# Mutating a nanobody against a SipL SPOCS domain-containing protein

The target, a SipL SPOCS domain-containing protein from a viral metagenome: MNKTRKDKKDDLPVIYEPYMKSVLTTKVLLSITEVGKNIKQNLEKVIVSKTEDRCIVEGYIKPESVNILTYSAGKVHNGHIEFHITYECMVCHPVDGMLIECYCKTITKAGIHAEVVDKNKNIPIIVFIARDHHINNHMFDKVVDNSKLVVRVIGVRFELYDPNICVIGTLKNIVL

The starting nanobody: EVQLVESGGGLVQAGGSLRLSCVASGIKLSKFALAWYRQPPGNERDWVATIIYGFTYYADSVKGRFTVSRDNAKNTLYLQMNSLEPEDTATYYCWDDFYLIWGQGTLVTVSS

Co-folded model of the target and the binder:
């Protein structure tokens, strides 16, 4: 049973939604002076400071999305108290082959620099579209500042605590 | 005061090597795109190399000979230039794409 190019309509690309809800765990150490009636707030503050608006191993964490679900009883650990935390948050982690929407910010001789912008104006992903990958591509030459683009991910790079995920992509469409 | 300052230029024989530095003051170098450009005598400023989060891109004329890198702890962008040719003679500029600023340039002269 062969797929034809008419079946391409049934295979319409899923436009990337930047975030998935995730449940994650971590350890948090508090000093004895931080253990008290505001313990949940102090734990949440530590998690937010390490995660929101930056990259962790799982990906970029949307600002204002961290919510503690549970936390353990404290364990004494060298003058501090150790807690095991389960929390939820919104995670952005693009993968190779994914289609994403982004906006052209700058066009240089090296290529196109673009940004993925979420509904809250955060920028989880910066995108680079190399001119070297688009030789004799007339669509590439039509891109202007603020063009809305559909890009296929061909490389993903980020490090712990980076402010954004960096994507290398190939241009698939310019959206009106 | 925000500024970029290039250094490491000079006179070198063909086949030789130089390492250029670009140190930022008043800001941290962005994780956004950083680039090297060069302006040969009597010519327009040409793109040389770009670095974004460890991805590197090079003009065809320098591929395999030049390496762009950065050291975030030293707030410095580097250009390692090997196998230099007389055609590489130019004033070299660094560029920070976030602040849209140029350095003042450093002259590289390659003699035959």
């Amino acid at each position: 049973m062969n797929k034809t190019r008419k079946d391409k309509k049934d295979d319409l690309p899923v436009i990337y939604e930047p975030y998935m809800k995730s449940v994650l765990t971590t350890k948090v150490l508090l000093s004895i002076t931080e253990v008290g009636k505001n313990i949940k707030q102090n734990l949440e503050k530590v998690i937010v400071s390490k995660t929101e608006d930056r990259c962790i191993v799982e990906g970029y964490i949307k600002p204002e999305s961290v919510n503690i679900l549970t936390y353990s009883a404290g364990k004494v650990h060298n003058g501090h108290i150790e807690f095991h935390i389960t929390y939820e948050c919104m995670v952005c982690h693009p993968v190779d082959g994914m289609l994403i929407e982004c906006y052209c910010k700058t066009i240089t001789k090296a290529g196109i620099h673009a940004e993925v912008v979420d509904k809250n104006k955060n920028i989880p992903i910066i995108v680079f579209i190399a001119r070297d990958h688009h030789i004799n591509n007339h669509m590439f030459d039509k891109v202007v500042d603020n063009s809305k683009l559909v890009v296929r991910v061909i490389g993903v790079r980020f490090e712990l605590y980076d402010p954004n995920i960096c994507v290398i992509g190939t241009l698939k469409n310019i959206v009106l | 005061e925000v500024q970029l300052v290039e250094s490491g230029g000079g006179l070198v024989q063909a086949g030789g090597s130089l390492r250029l530095s670009c140190v930022a003051s008043g800001i941290k170098l962005s994780k956004f795109a950083l680039a090297w450009y060069r302006q040969p005598p009597g010519n327009e400023r040409d793109w040389v190399a770009t670095i974004i989060y460890g991805f590197t891109y090079y003009a065809d004329s320098v591929k395999g000979r030049f390496t762009v890198s950065r050291d975030n702890a030293k707030n410095t962008l580097y250009l390692q230039m090997n196998s230099l040719e007389p055609e590489d003679t130019a004033t070299y500029y660094c560029w920070d794409d976030f602040y849209l600023i140029w350095g003042q340039g450093t002259l590289v002269t390659v003699s035959s």

The site spanned target strands bearing His113, Ile126, Phe128, Arg157 and Ile168, loops bearing Lys109, Glu159 and Asp162, and a helix bearing Asp132. Numbering is sequential along each chain and follows no antibody scheme.

All structures and binding effects here were computed, not measured. Each design was made from, and compared with, the best so far, called the template.

## 1. Position 97

In the binder's CDR3 loop, aspartate 97, which had no stable target contact, was mutated to tyrosine. Predicted binding suffered. No reliable pose emerged, so the cause was unclear, and the starting design remained the template.

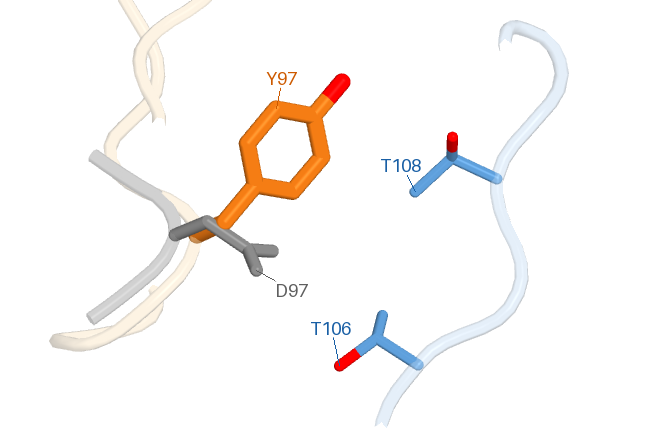
Aspartate 97 to tyrosine, overlaid on the template's pose near Thr106 and Thr108, with the old side chain gray, the new orange and the target blue. The close-ups each come from a single predicted structure, whose polar contacts are dashed; some don't hold up in repeat predictions, and the text doesn't count them.

## 2. Position 97

The same aspartate 97 was next mutated to glutamate. The modelled complex strengthened greatly. Glu97 hydrogen-bonded to target Thr106 and lay against it and His113, while binder Phe32 gained contact with target Val127. One extra methylene probably brought the acid within reach. This became the template.

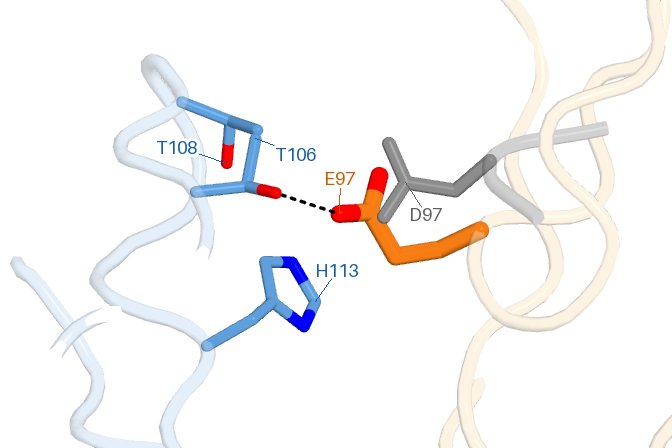
Aspartate 97 to glutamate, with target Thr106, Thr108 and His113.

## 3. Position 55

Phenylalanine 55 in CDR2, which rested on target Arg157 and Ile168, was mutated to alanine. Introducing alanine sharply decreased predicted affinity and left no trustworthy pose. A methyl group presumably could not cover the surface the ring had buried. The template stood.

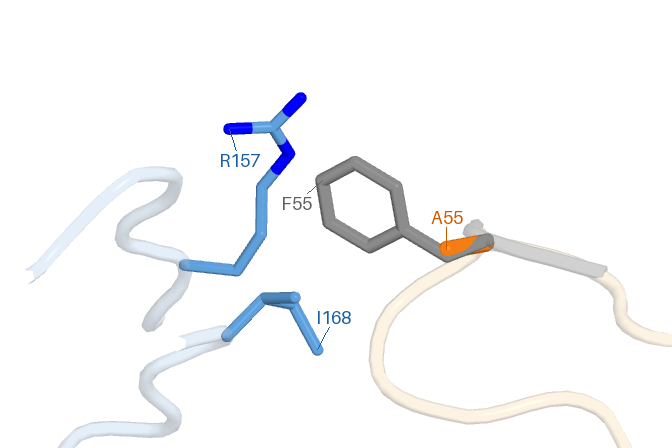
Phenylalanine 55 to alanine, overlaid on the template's pose beside target Arg157 and Ile168.

## 4. Position 55

Phenylalanine 55, over that same Arg157 and Ile168 patch, was mutated to tryptophan. This left the nanobody a stronger predicted binder. Trp55 kept both partners and added target Gly155 and Val156. The broader ring apparently outweighed the loss of Glu97's Thr106 contacts and Phe32's Val127 contact. The template now carried Trp55 and Glu97.

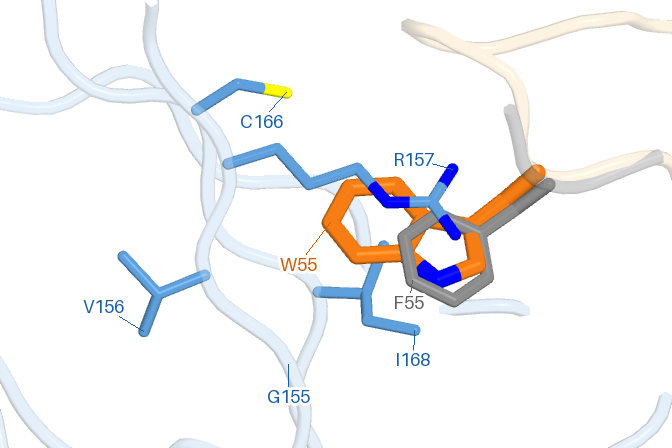
Phenylalanine 55 to tryptophan, with target Gly155, Val156, Arg157, Cys166 and Ile168.

## 5. Position 57

Tyrosine 57 in CDR2, which lay on target Phe128 and Ala130, was mutated to histidine. The mutation severely compromised predicted affinity. His57 kept Phe128 and hydrogen-bonded to target Asp132, but lost Ala130, and binder Lys63 lost its salt bridge to Asp132. A smaller, more polar ring seemed ill suited to this hydrophobic patch, and it was discarded.

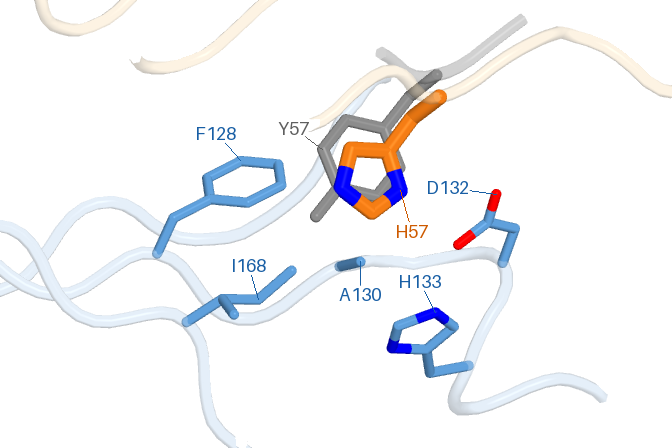
Tyrosine 57 to histidine, with target Phe128, Ala130, Asp132 and Ile168.

## 6. Positions 32, 54 and 57

Three mutations came together: phenylalanine 32 to tyrosine in CDR1, and glycine 54 to aspartate and tyrosine 57 to phenylalanine in CDR2. On the target, Phe32 had touched His113, Ile126 and Cys166, Gly54 had grazed Arg157, and Tyr57 had covered Phe128 and Ala130. Predicted binding improved.

Tyr32 kept the old packing and added hydrogen bonds to His113 and the Val127 backbone. Asp54 formed a salt bridge with Arg157, and Phe57 retained both partners. Elsewhere, binder Lys31 gained packing against target Glu159, while binder Tyr53 lost a hydrogen bond to that residue's backbone and binder Thr50 eased off target Ala110. The new polar pairings plausibly helped, though no single mutation could be credited. All three entered the template.

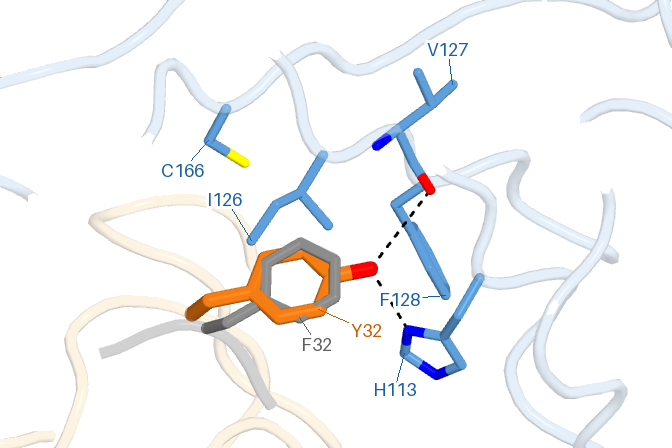
Phenylalanine 32 to tyrosine, with target His113, Ile126, Val127, Phe128 and Cys166.

## 7. Position 58

Tyrosine 58 in CDR2, which only brushed target Asp132, was mutated to methionine. The modelled complex held about as well as before. Met58 was equally peripheral, and the template kept tyrosine.

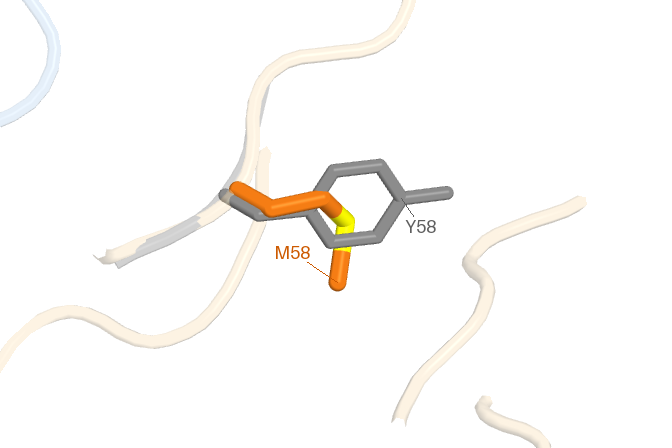
Tyrosine 58 to methionine, with no target residue close enough to draw.

## 8. Position 58

Tyrosine 58, still at the fringe of Asp132, was mutated to phenylalanine. Removing the hydroxyl left predicted affinity essentially unchanged. Phe58 likewise skimmed Asp132, suggesting that the hydroxyl contributed little. The template stood.

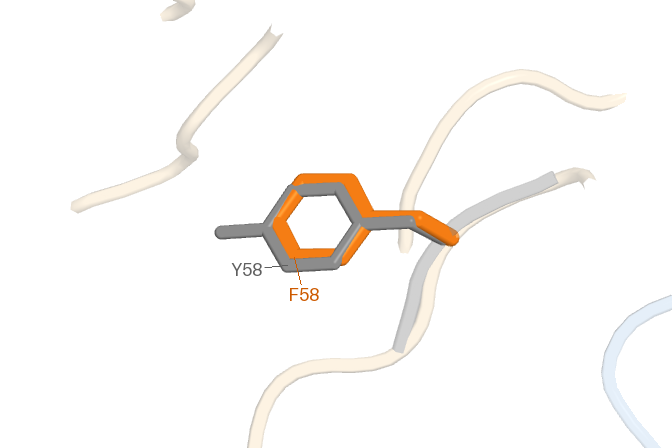
Tyrosine 58 to phenylalanine, with no target residue in drawing range.

## 9. Position 98

Phenylalanine 98 in CDR3, which leaned on target Pro163, was mutated to threonine. This left an about equally good predicted binder. Thr98 made no lasting contact, so the proline packing appeared dispensable. The template kept phenylalanine.

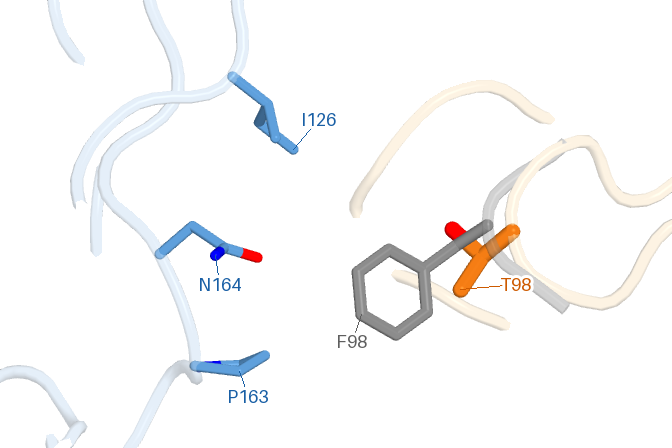
Phenylalanine 98 to threonine, with target Ile126, Pro163 and Asn164.

## 10. Position 31

Lysine 31 in CDR1, salt-bridged to target Glu159 and Asp162, was mutated to arginine. The mutation spared predicted affinity. Arg31 still lay against Glu159 but bridged only to Asp162, so either positive side chain seemed to suit this acidic loop. Lysine stayed.

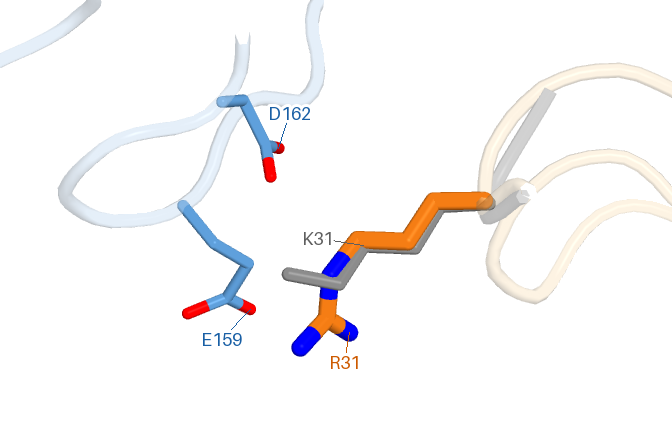
Lysine 31 to arginine, with target Glu159 and Asp162.

## 11. Positions 31, 50 and 52

This design combined lysine 31 to aspartate with two CDR2 mutations, threonine 50 to histidine and isoleucine 52 to valine. Lys31 had paired with the acidic loop, Thr50 had grazed target Ala110, and Ile52 had rested on target Phe128. Predicted binding suffered badly.

His50 contacted Ala110 and Phe128, and Val52 contacted Phe128 and Ile168, but Asp31 lost both salt bridges and sat near the like-charged Asp162. Charge reversal was a likely culprit, although it was not tested alone. None was retained.

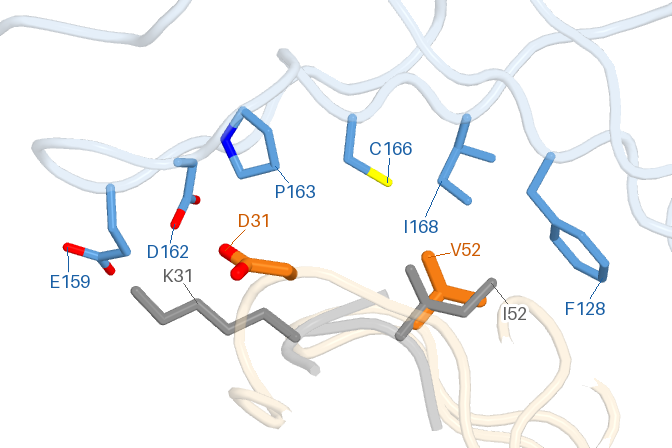
Lysine 31 to aspartate and isoleucine 52 to valine, with target Phe128, Glu159, Asp162 and Ile168.

## 12. Position 33

Alanine 33 in CDR1, in faint contact with target His113, was mutated to leucine. The modelled complex weakened greatly. Leu33 pressed against His113 and Phe128, while binder Tyr32 lost its His113 packing and both hydrogen bonds. The added bulk probably displaced its neighbor, and alanine stayed.

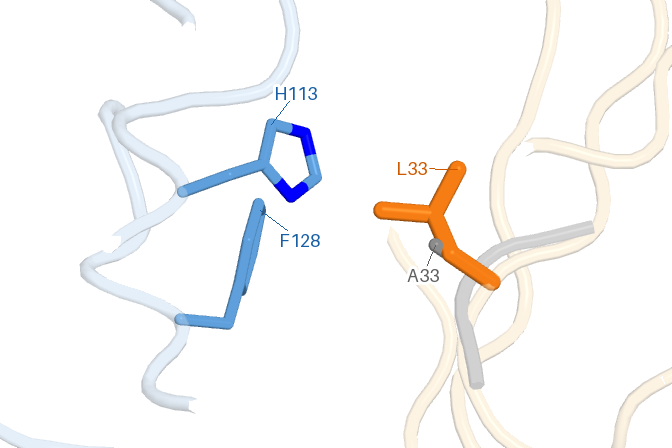
Alanine 33 to leucine, with target His113 and Phe128.

## 13. Positions 33, 52 and 98

Alanine 33 to leucine was combined with isoleucine 52 to tyrosine and phenylalanine 98 to methionine. The old residues had respectively grazed target His113, covered Phe128 and touched Pro163. Introducing the three decreased predicted affinity.

Leu33 again met His113 and Phe128, binder Tyr32 again lost His113, and Met98 found no steady partner. Tyr52 spread across target Ile126, Phe128, Cys166 and Val167, hydrogen-bonding to the Ile126 and Val167 backbones. Binder Tyr32 and Tyr53 gained hydrogen bonds to target Asn164 and Glu159, respectively. These gains may have partly offset the leucine, but the template stood.

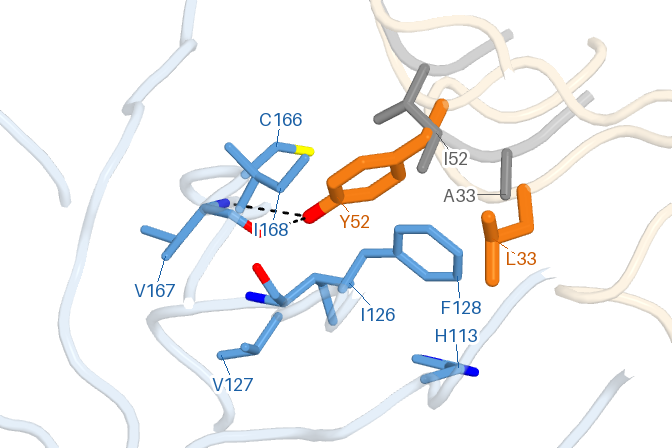
Isoleucine 52 to tyrosine and alanine 33 to leucine, with target His113, Ile126, Phe128, Cys166 and Val167.

## 14. Position 58

Tyrosine 58, marginally touching target Asp132, was mutated to leucine. This left a comparable predicted binder. Leu58 hardly reached Asp132 either, consistent with a position outside the working interface. The template was unchanged.

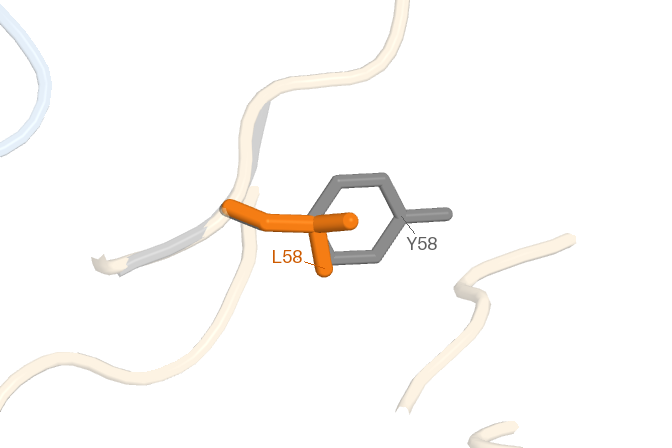
Tyrosine 58 to leucine, with no target residue near enough to show.

## 15. Positions 32, 52 and 58

The mutations were tyrosine 32 to serine, isoleucine 52 to leucine and tyrosine 58 to phenylalanine. Tyr32 had engaged target His113, Ile126, Val127 and Cys166, Ile52 had covered Phe128, and Tyr58 had brushed Asp132. Together they severely compromised predicted affinity.

Ser32 held none of those contacts, Leu52 touched Phe128 and Cys166, and Phe58 stayed peripheral. Binder Glu97 gained a hydrogen bond to His113, while binder Tyr53 lost target Phe158. Since Phe58 alone had been neutral, losing the ring at 32 was the likeliest cause, though Leu52 could not be excluded. The set was dropped.

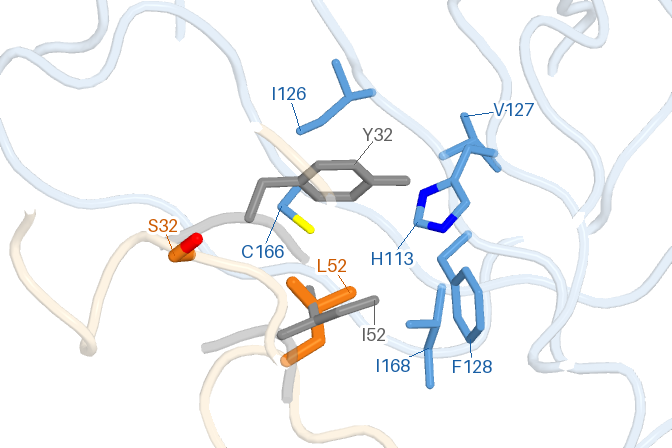
Tyrosine 32 to serine and isoleucine 52 to leucine, with target His113, Ile126, Val127, Phe128 and Cys166.

## 16. Position 57

Phenylalanine 57, on target Phe128 and Ala130, was mutated to tryptophan. Predicted binding was largely unaffected. Trp57 added target Asp132 and Ile168, and binder Glu97 regained Thr106. The contacts did not explain why this brought no gain. Phenylalanine stayed.

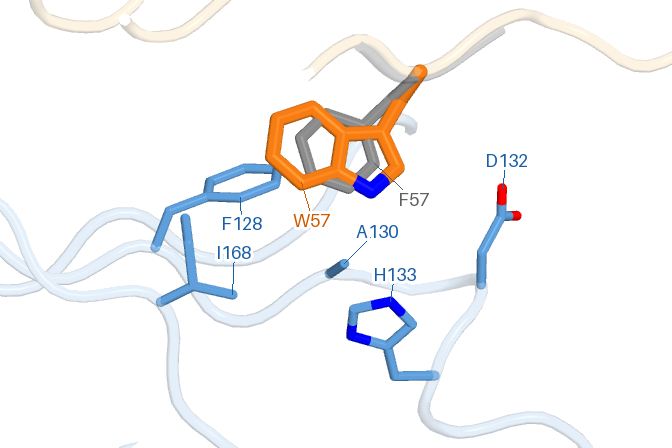
Phenylalanine 57 to tryptophan, with target Phe128, Ala130, Asp132 and Ile168.

## What the target wants

Design 6 was the best overall, carrying Tyr32, Asp54, Trp55, Phe57 and Glu97, and was predicted to bind far better than the start.

Its sequence: EVQLVESGGGLVQAGGSLRLSCVASGIKLSKYALAWYRQPPGNERDWVATIIYDWTFYADSVKGRFTVSRDNAKNTLYLQMNSLEPEDTATYYCWDEFYLIWGQGTLVTVSS

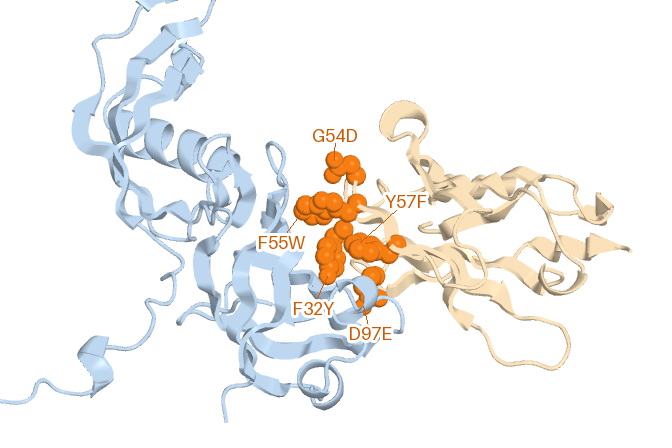
The final complex, with the target pale blue, the binder pale orange and mutated side chains as orange spheres.

The predictions favored aromatic rings over the target's strands: tryptophan at binder position 55 on Arg157 and Ile168, a hydrophobic ring at 57 on Phe128 and Ala130, and tyrosine at 32 beside His113 and Ile126. They also favored glutamate at 97 near His113, a positive charge at 31 facing Glu159 and Asp162, and aspartate at 54 opposite Arg157, although Tyr32 and Asp54 were only introduced as part of a group.

Binder Ile52, Tyr53 and framework Trp47 supplied further packing, and framework Asp46 and Lys63 paired with target Lys109 and Asp132, but none was varied alone. Positions 58 and 98 tolerated change. The predictions argued against bulk at 33, alanine at 55, histidine at 57, tyrosine at 97 and, less certainly, an acid at 31 or a small residue at 32.